Scientist: The target is competence protein ComK, from Bacillaceae: MLLKNYFINENTILLTGIHGHHGQLQTLVIETGKTFRVNNTAEQILNNSLKKMGTTLRGALDHAKANLGNMNMCPIKMNSQVGLYLFPSKSPKRPDCVWFSLIHVKGAKGLGKNKTKVLLSHGHSIIVDCTIASFKTKLHRAFKLRKMIAENEHCPITFYLEPKSDKIIRESEQKDLNMLNDDQKDISSGQNEN

The starting nanobody, numbered sequentially along its chain, is: QVQLVESGGGSVQAGGSLRLSCAASGSTSSVFSYGWFRQAPGKEREGVAALMPEVDLTYYADSVKGRFTVSLDNAKNTVYLQMNSLKPEDTALYYCAAVDAVPTRPLRPDFYAYWGQGTQVTVSA

The predicted pose of the binder on its target:
Amino acid sequence: MLLKNYFINENTILLTGIHGHHGQLQTLVIETGKTFRVNNTAEQILNNSLKKMGTTLRGALDHAKANLGNMNMCPIKMNSQVGLYLFPSKSPKRPDCVWFSLIHVKGAKGLGKNKTKVLLSHGHSIIVDCTIASFKTKLHRAFKLRKMIAENEHCPITFYLEPKSDKIIRESEQKDLNMLNDDQKDISSGQNEN
Amino acid sequence: QVQLVESGGGSVQAGGSLRLSCAASGSTSSVFSYGWFRQAPGKEREGVAALMPEVDLTYYADSVKGRFTVSLDNAKNTVYLQMNSLKPEDTALYYCAAVDAVPTRPLRPDFYAYWGQGTQVTVSA
């Protein structure tokens, strides 16, 4: 199945570049219930999805850097209300870059030199061309971004204009917050498929 | 656990054709990608073709594009490599491989977990 358009959503597990029949760059999308191809690049899908949320890929990267500091290969917020954050496996300019949805990453195993098997929701998995240490770093950055954004959106406002249910019961209390704490050092031993 | 058995190798004159078969058995429903690889004496194993059946996606090494075609018969769980316009440079031991995860580098041998024992292809000038 080949789609012309796709928007990232809560079922999106990952996006990665592939080459179509005539060498054109397409995206492989894995969702919780299906896997398919999209006739756009991963960056186009990200940018189009972010435009529906009122920003751009550039804007999302700038926002991430404002929270995490200046760095390459930043994670991004797509939609904090549903916990939708994505992070890249390597430079987004590379066609084999994989963009992971944070909430669907269940664990990772090193497969020797420069390869990591990433365990994902619903029994999915992918082998990426990076070390386990590099993957853990990128995963940690994504968790840190999510934590910082949740704290910023909870940041006290000097005045509240009495919103009836404006106080959101916490992002910081979600089960996944305990999956990676500030002291996390190694995820290979503690994470397996569901 | 996936078992792979190749067949169809042999000797052929340059310009000829061969079709390799790879019968897959065991947990074949878990396979995401099948690959064909080859190794000439004294050389490194290299990717030839790969197939991701679920998404109908194929890959080919530049040296074989337009000459080789990979396909799958789902009913028989058999992967084929149709090799046309064969050259002496195609002489090698050909292997079938499989993996139960998405291989982000589908033509690299180190991304595959299950391997057949190989079938010899010899192309005479």

Colleague: Every structure and outcome here is predicted, with no binding measurements behind it.

Scientist: What does V102P/A113D do in CDR3?

Colleague: The pair is predicted to be strongly deleterious, leaving no reliable binding arrangement. Val102 forms backbone hydrogen bonds with the target's Ser125 and Ile127 and rests against Ile126, while Ala113 has no stable contact. Proline lacks the amide hydrogen for such strand pairing, a plausible cause, though the two substitutions are not separated.

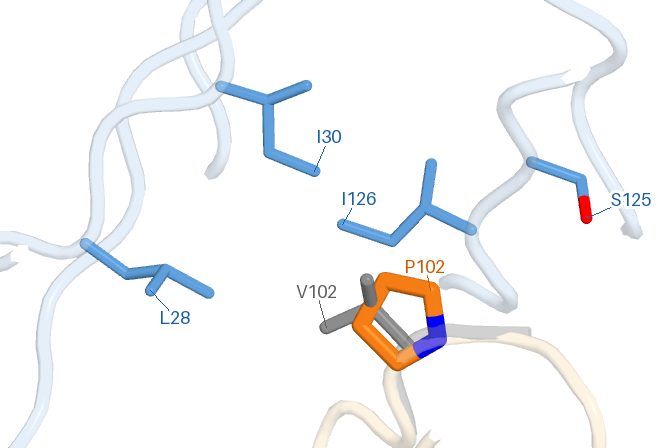
V102P, overlaid on the earlier pose near Ser125 and Ile126, with the old side chain gray, the new one orange and target residues blue. Here and below, any dashes link polar atoms that lie close in one sampled model; the text goes by what most predictions agree on, which may be fewer bonds.

Scientist: And M52W, in CDR2?

Colleague: It is expected to enhance affinity and becomes the reference. Methionine has no consistent target contact, whereas tryptophan lies against ComK's Ile18 and Leu28. The broad ring probably covers hydrophobic surface that methionine leaves open.

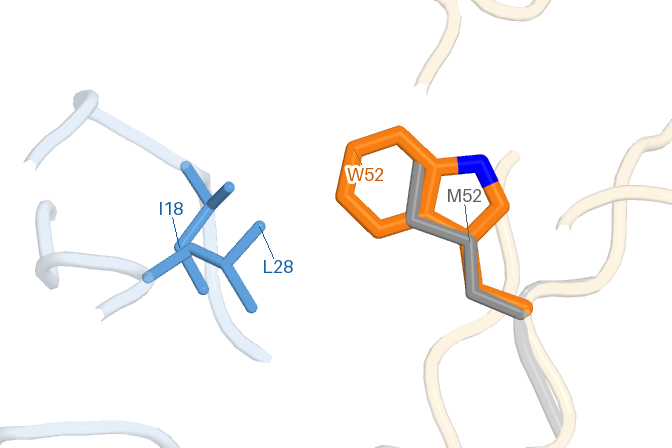
M52W with the target's Ile18 and Leu28.

Scientist: What about E54A, in the same loop?

Colleague: This variant is predicted to bind better, so Ala54 joins Trp52 in the reference. Glutamate leans on the target's Thr35, which alanine only grazes, and the binder's Asp110 gains a backbone hydrogen bond to ComK's Lys115. Removing a charge with no salt-bridge partner may help.

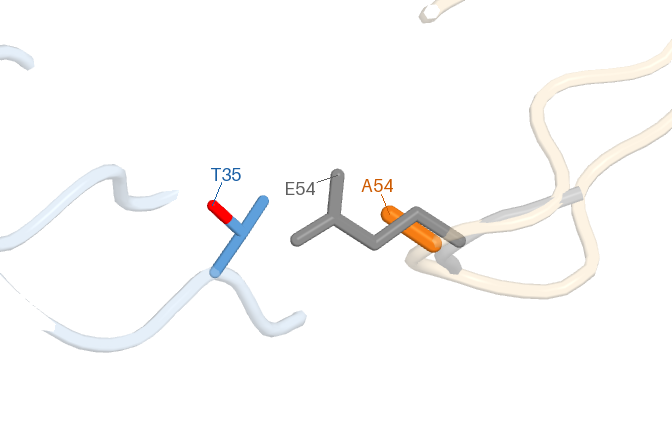
E54A beside the target's Thr35.

Scientist: How does F111I fare in CDR3?

Colleague: It is predicted to be very harmful, and no dependable complex emerges. Phe111 sits against the target's Lys115 and Ile127. Isoleucine is also hydrophobic, so the ring's reach and flat shape seem to matter.

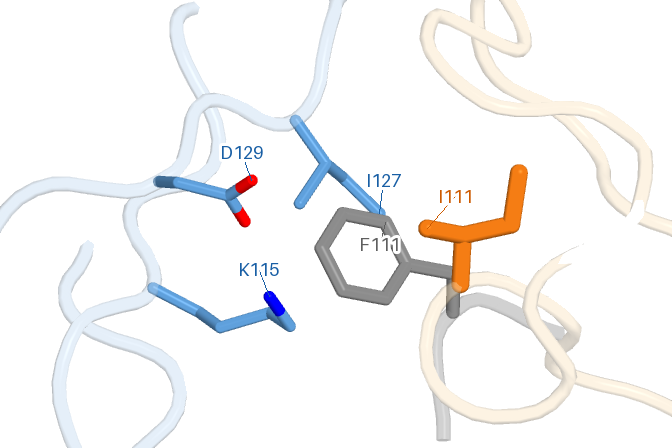
F111I with the target's Lys115, Ile127 and Asp129.

Scientist: What happens with V102N?

Colleague: Affinity is expected to fall sharply, with the binder's placement uncertain. Asparagine could still offer valine's backbone bonds to ComK's Ser125 and Ile127. That points to the side chain: a polar amide probably suits the target's Ile126 poorly.

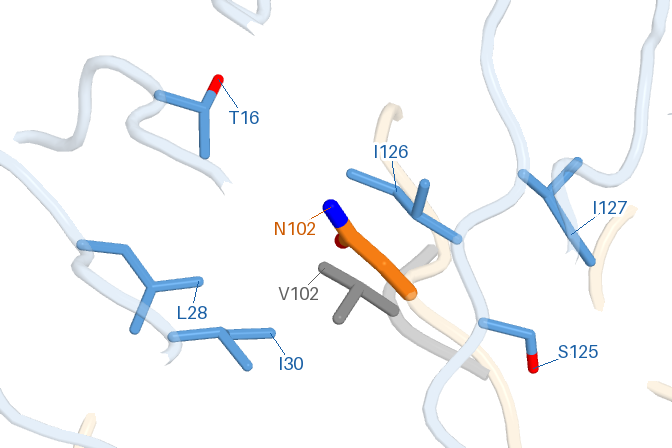
V102N overlaid on the earlier pose, near the target's Leu28, Ser125, Ile126 and Ile127.

Scientist: And A54G, back in CDR2?

Colleague: The prediction is far worse binding. The nanobody docks differently, with position 54 brushing the target's Ala133 instead of Thr35. So light a contact hardly explains the loss, but glycine's flexibility may unsettle the loop.

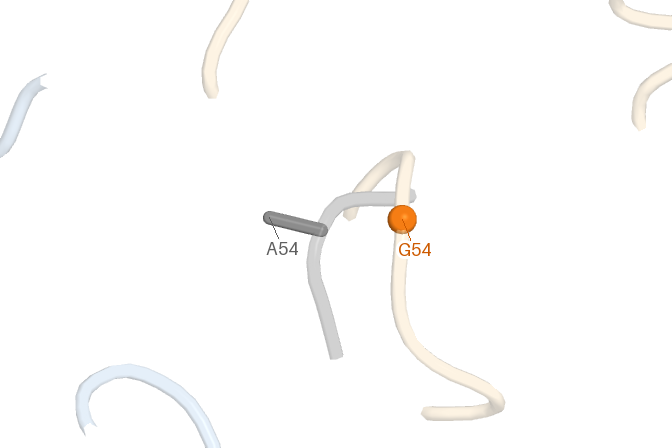
A54G, with the old binder overlaid on the new pose and no target residue near enough to draw.

Scientist: What comes of F32W/V102S, spanning CDR1 and CDR3?

Colleague: Together they are expected to reduce affinity greatly. Phe32 skims ComK's Leu28 and Thr35, while tryptophan presses on Leu28. Ser102 keeps valine's backbone bonds and Ile126 contact. However, the target's Arg37 loses its contact and hydrogen bond with the binder's Val55, meeting Leu57 instead, and the binder's Thr104 loses packing against ComK's Ile127. Either substitution could be responsible.

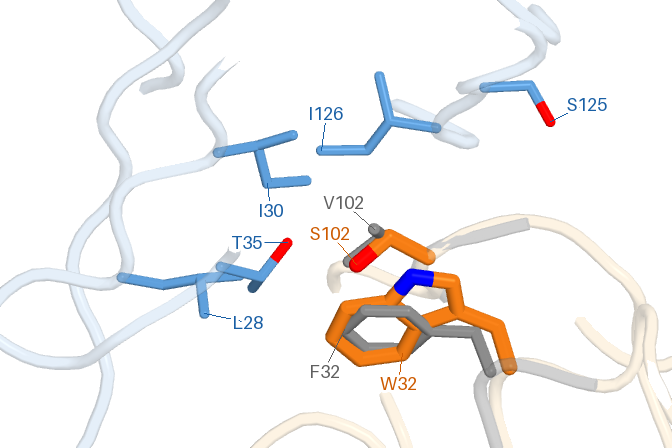
F32W/V102S among the target's Leu28, Thr35, Ser125 and Ile126.

Scientist: How about V55D, in CDR2?

Colleague: That is predicted to be severely deleterious, with no trustworthy docking. Val55 nestles among the target's Leu28, Thr35, Phe36 and Arg37, with a backbone hydrogen bond to the last. Despite the nearby arginine, burying a carboxylate in this partly nonpolar site is probably costly.

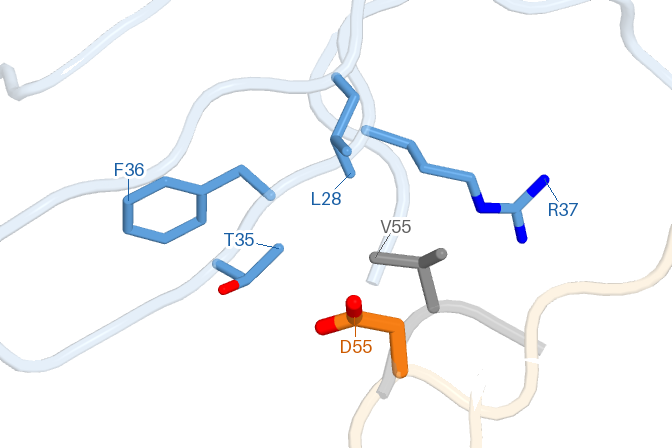
V55D with the target's Leu28, Thr35, Phe36 and Arg37.

Scientist: What does the round with A101V in CDR3 give?

Colleague: A design predicted to bind much worse. Alanine fits against ComK's Ser125, Ile126 and Ile127. Valine loses Ile126, and the neighbouring Asp100 loses its salt bridge to the target's Lys117. The branched side chain may be too bulky to let the loop lie close.

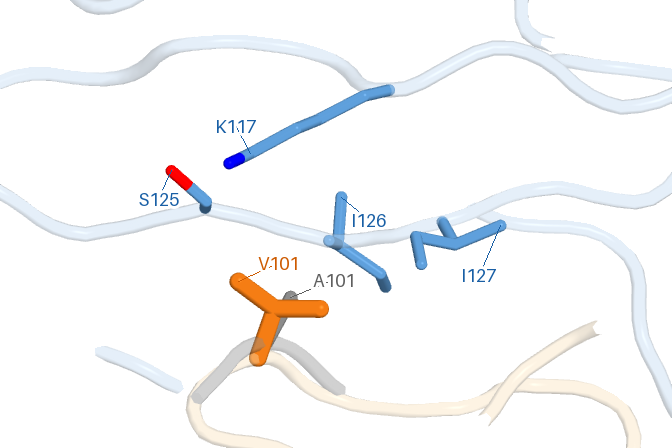
A101V with the target's Lys117, Ser125, Ile126 and Ile127.

Scientist: And D56S/T104V, in CDR2 and CDR3?

Colleague: The combination is predicted to be beneficial, and both substitutions enter the reference. Position 56 only brushes ComK's His21 and Arg37, before and after. Val104 keeps threonine's contacts with the target's Ile126, Ile127 and Val128 and its backbone pairing with Ile127. It gives up the hydroxyl's hydrogen bond to Ile127 and adds contact with Asp129. A nonpolar group may suit this hydrophobic strand, but neither substitution can be credited alone.

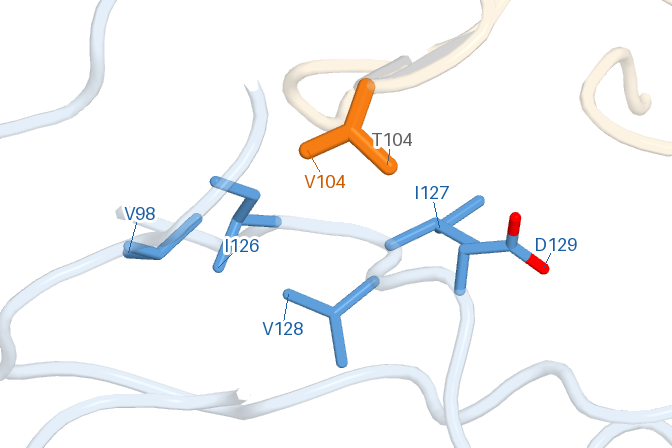
T104V with the target's Ile126, Ile127, Val128 and Asp129.

Scientist: What is the effect of V102F?

Colleague: A large drop in affinity is expected. Phenylalanine keeps the backbone bonds and valine's contacts with ComK's Leu28 and Ile126, and also reaches Thr16. The binder's Phe32 gains the target's Ile30, but Val55 loses its hydrogen bond to ComK's Arg37. The larger ring may push CDR2 out of place, so extra contacts need not mean a better fit.

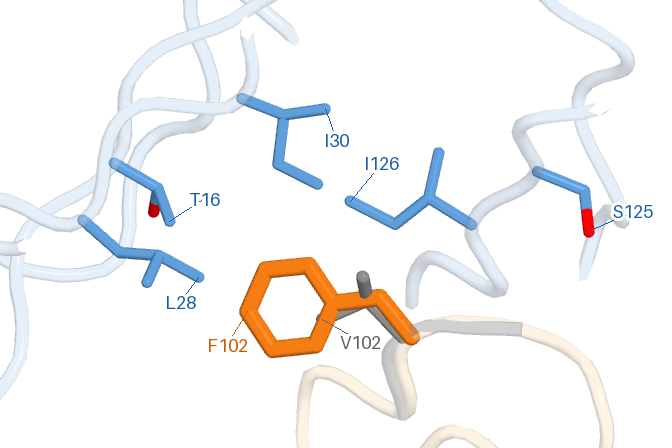
V102F with the target's Thr16, Leu28, Ile30 and Ile126.

Scientist: And Y59F, in CDR2?

Colleague: It is predicted to be neutral, and the reference keeps tyrosine. Tyr59 just grazes the target's Ile18, and phenylalanine makes no lasting contact, so the hydroxyl appears to contribute little.

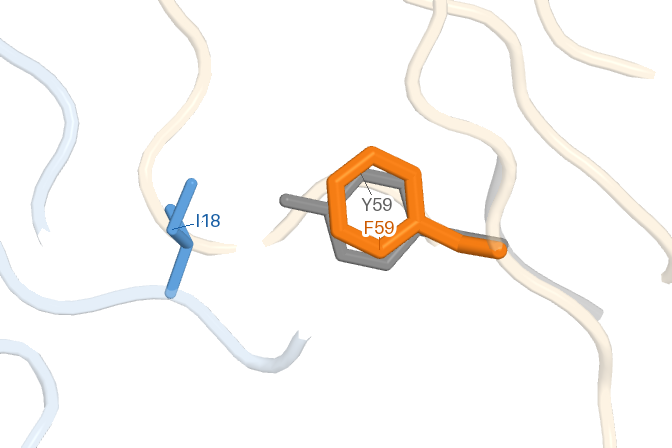
Y59F near the target's Ile18.

Scientist: How does A101T/P103G turn out in CDR3?

Colleague: It is predicted to be highly harmful, and the complex cannot be placed with confidence. Ala101 lies along ComK's Ser125 to Ile127, while Pro103 lightly meets Ile127. Threonine may crowd the strand as valine seems to, and glycine may loosen the loop, but their shares are unknown.

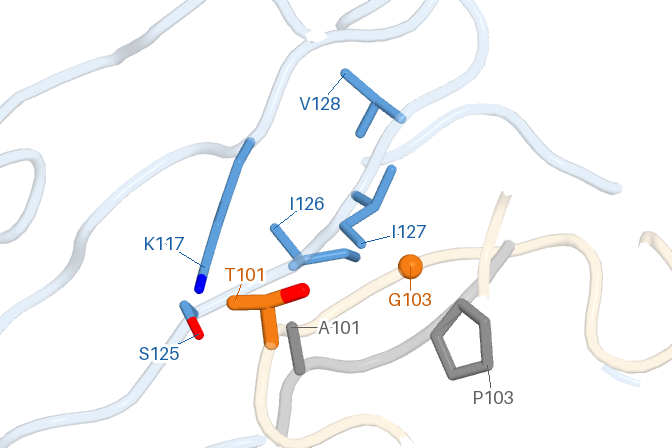
A101T/P103G overlaid on the earlier pose, along the target's Ser125 to Val128.

Scientist: What about W52R/R105L, in CDR2 and CDR3?

Colleague: The pair is predicted to bind far worse. Arg52 retains only a glancing hold on the target's Ile18 and Leu28. Leu105 touches ComK's Asp96 and Asp129 but cannot form arginine's salt bridges with them, though it removes a like charge near Lys90. The binder's Arg108 picks up a bridge to Asp129 and Val104 reaches Asp96, while Val55 loses the target's Phe36 and Arg37. Both substitutions look chemically mismatched, so the blame cannot be divided.

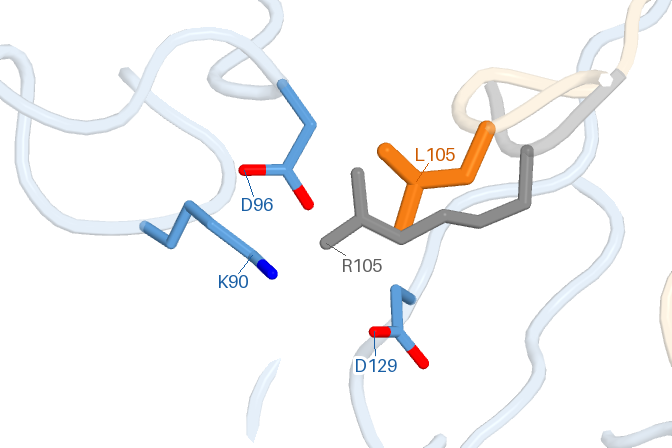
R105L with the target's Lys90, Asp96 and Asp129.

Scientist: And D100T/R105A, both in CDR3?

Colleague: They are expected to reduce affinity. Asp100 has a salt bridge to ComK's Lys117 and a backbone hydrogen bond to Ser125, whereas threonine merely skims Ser125. Ala105 loses arginine's bridges to the target's Asp96 and Asp129. The binder's Arg108 again pairs with Asp129, apparently too little to offset the combined loss.

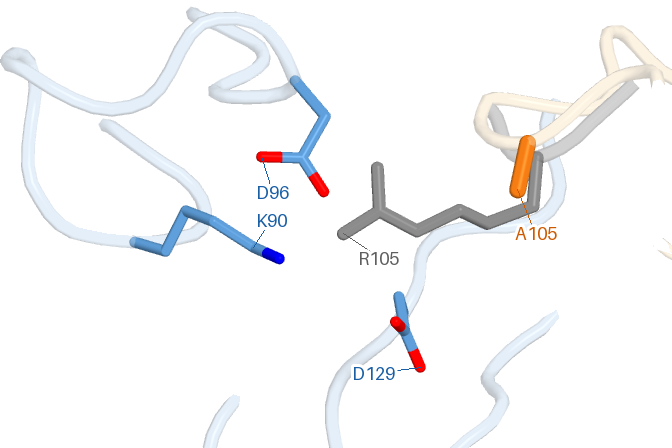
R105A with the target's Lys90, Asp96 and Asp129.

Scientist: What does V99T do, early in CDR3?

Colleague: It is predicted to be deleterious. Valine's faint contact with the target's Ile127 disappears, and the binder's Trp52 loses ComK's Leu28. Val99 may help support the binding loops, a role that a hydroxyl could disturb.

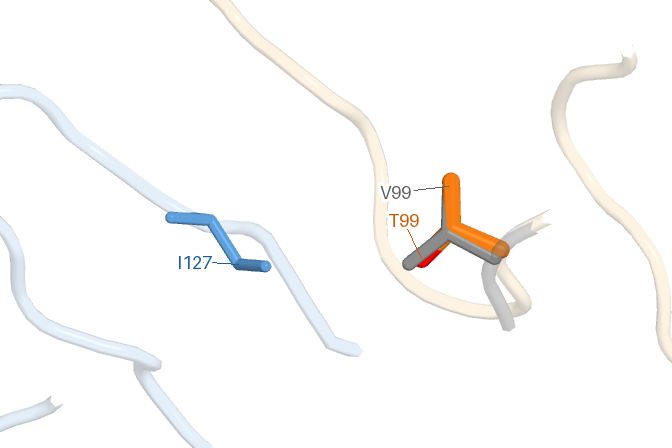
V99T near the target's Ile127.

Scientist: And V55T, in CDR2?

Colleague: Much weaker binding is predicted. Of valine's target partners, Leu28, Thr35, Phe36 and Arg37, threonine keeps only Thr35, and the backbone hydrogen bond goes too. The two side chains are similar in shape, so this result, like the aspartate one, suggests the site needs nonpolar character.

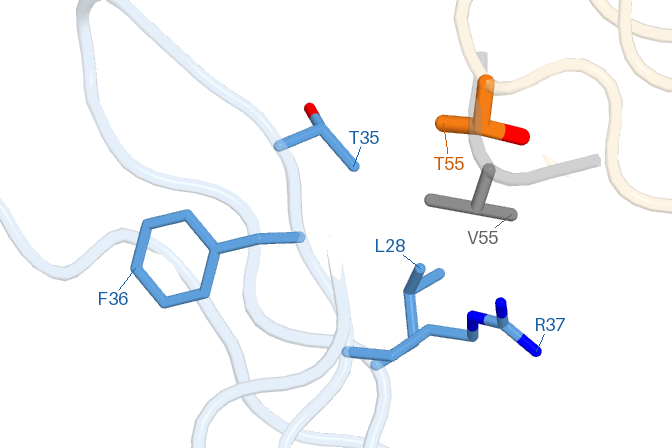
V55T with the target's Leu28, Thr35, Phe36 and Arg37.

Scientist: Which design comes out best overall?

Colleague: The one carrying M52W/E54A/D56S/T104V. It is predicted to bind far better than the starting nanobody, with a confidently modelled interface: QVQLVESGGGSVQAGGSLRLSCAASGSTSSVFSYGWFRQAPGKEREGVAALWPAVSLTYYADSVKGRFTVSLDNAKNTVYLQMNSLKPEDTALYYCAAVDAVPVRPLRPDFYAYWGQGTQVTVSA

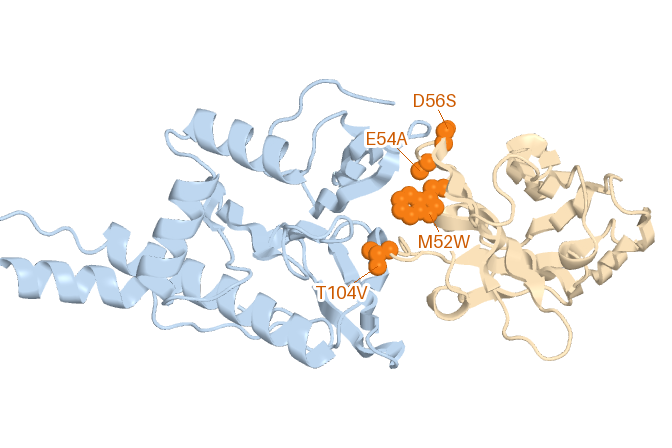
The whole final complex, with the target pale blue, the binder pale orange and side chains that differ from the start as orange spheres.

Scientist: So what does ComK want from a binder?

Colleague: The predictions favor a CDR3 that pairs its backbone with the target's Ser125 to Ile127 through positions 102 and 104. They favor a small alanine at 101 and valines at 99 and 102, with Val104 supported only alongside Ser56. Phe111 supplies a ring against ComK's Lys115 and Ile127. Around these, the binder's Asp100, Arg105 and Asp110 meet opposite charges on the target at Lys117, Asp96 and Asp129, and Lys115, respectively, although none is changed alone.

In CDR2, they favor hydrophobic coverage: Trp52 on ComK's Ile18 and Leu28, Leu57 on Ile18, and Val55 against Leu28 and Thr35 to Arg37, with alanine at 54. They disfavor polar side chains at 55, 99 and 102, extra bulk at 101 or 102, glycine at 54, and trading the ring at 111 for isoleucine.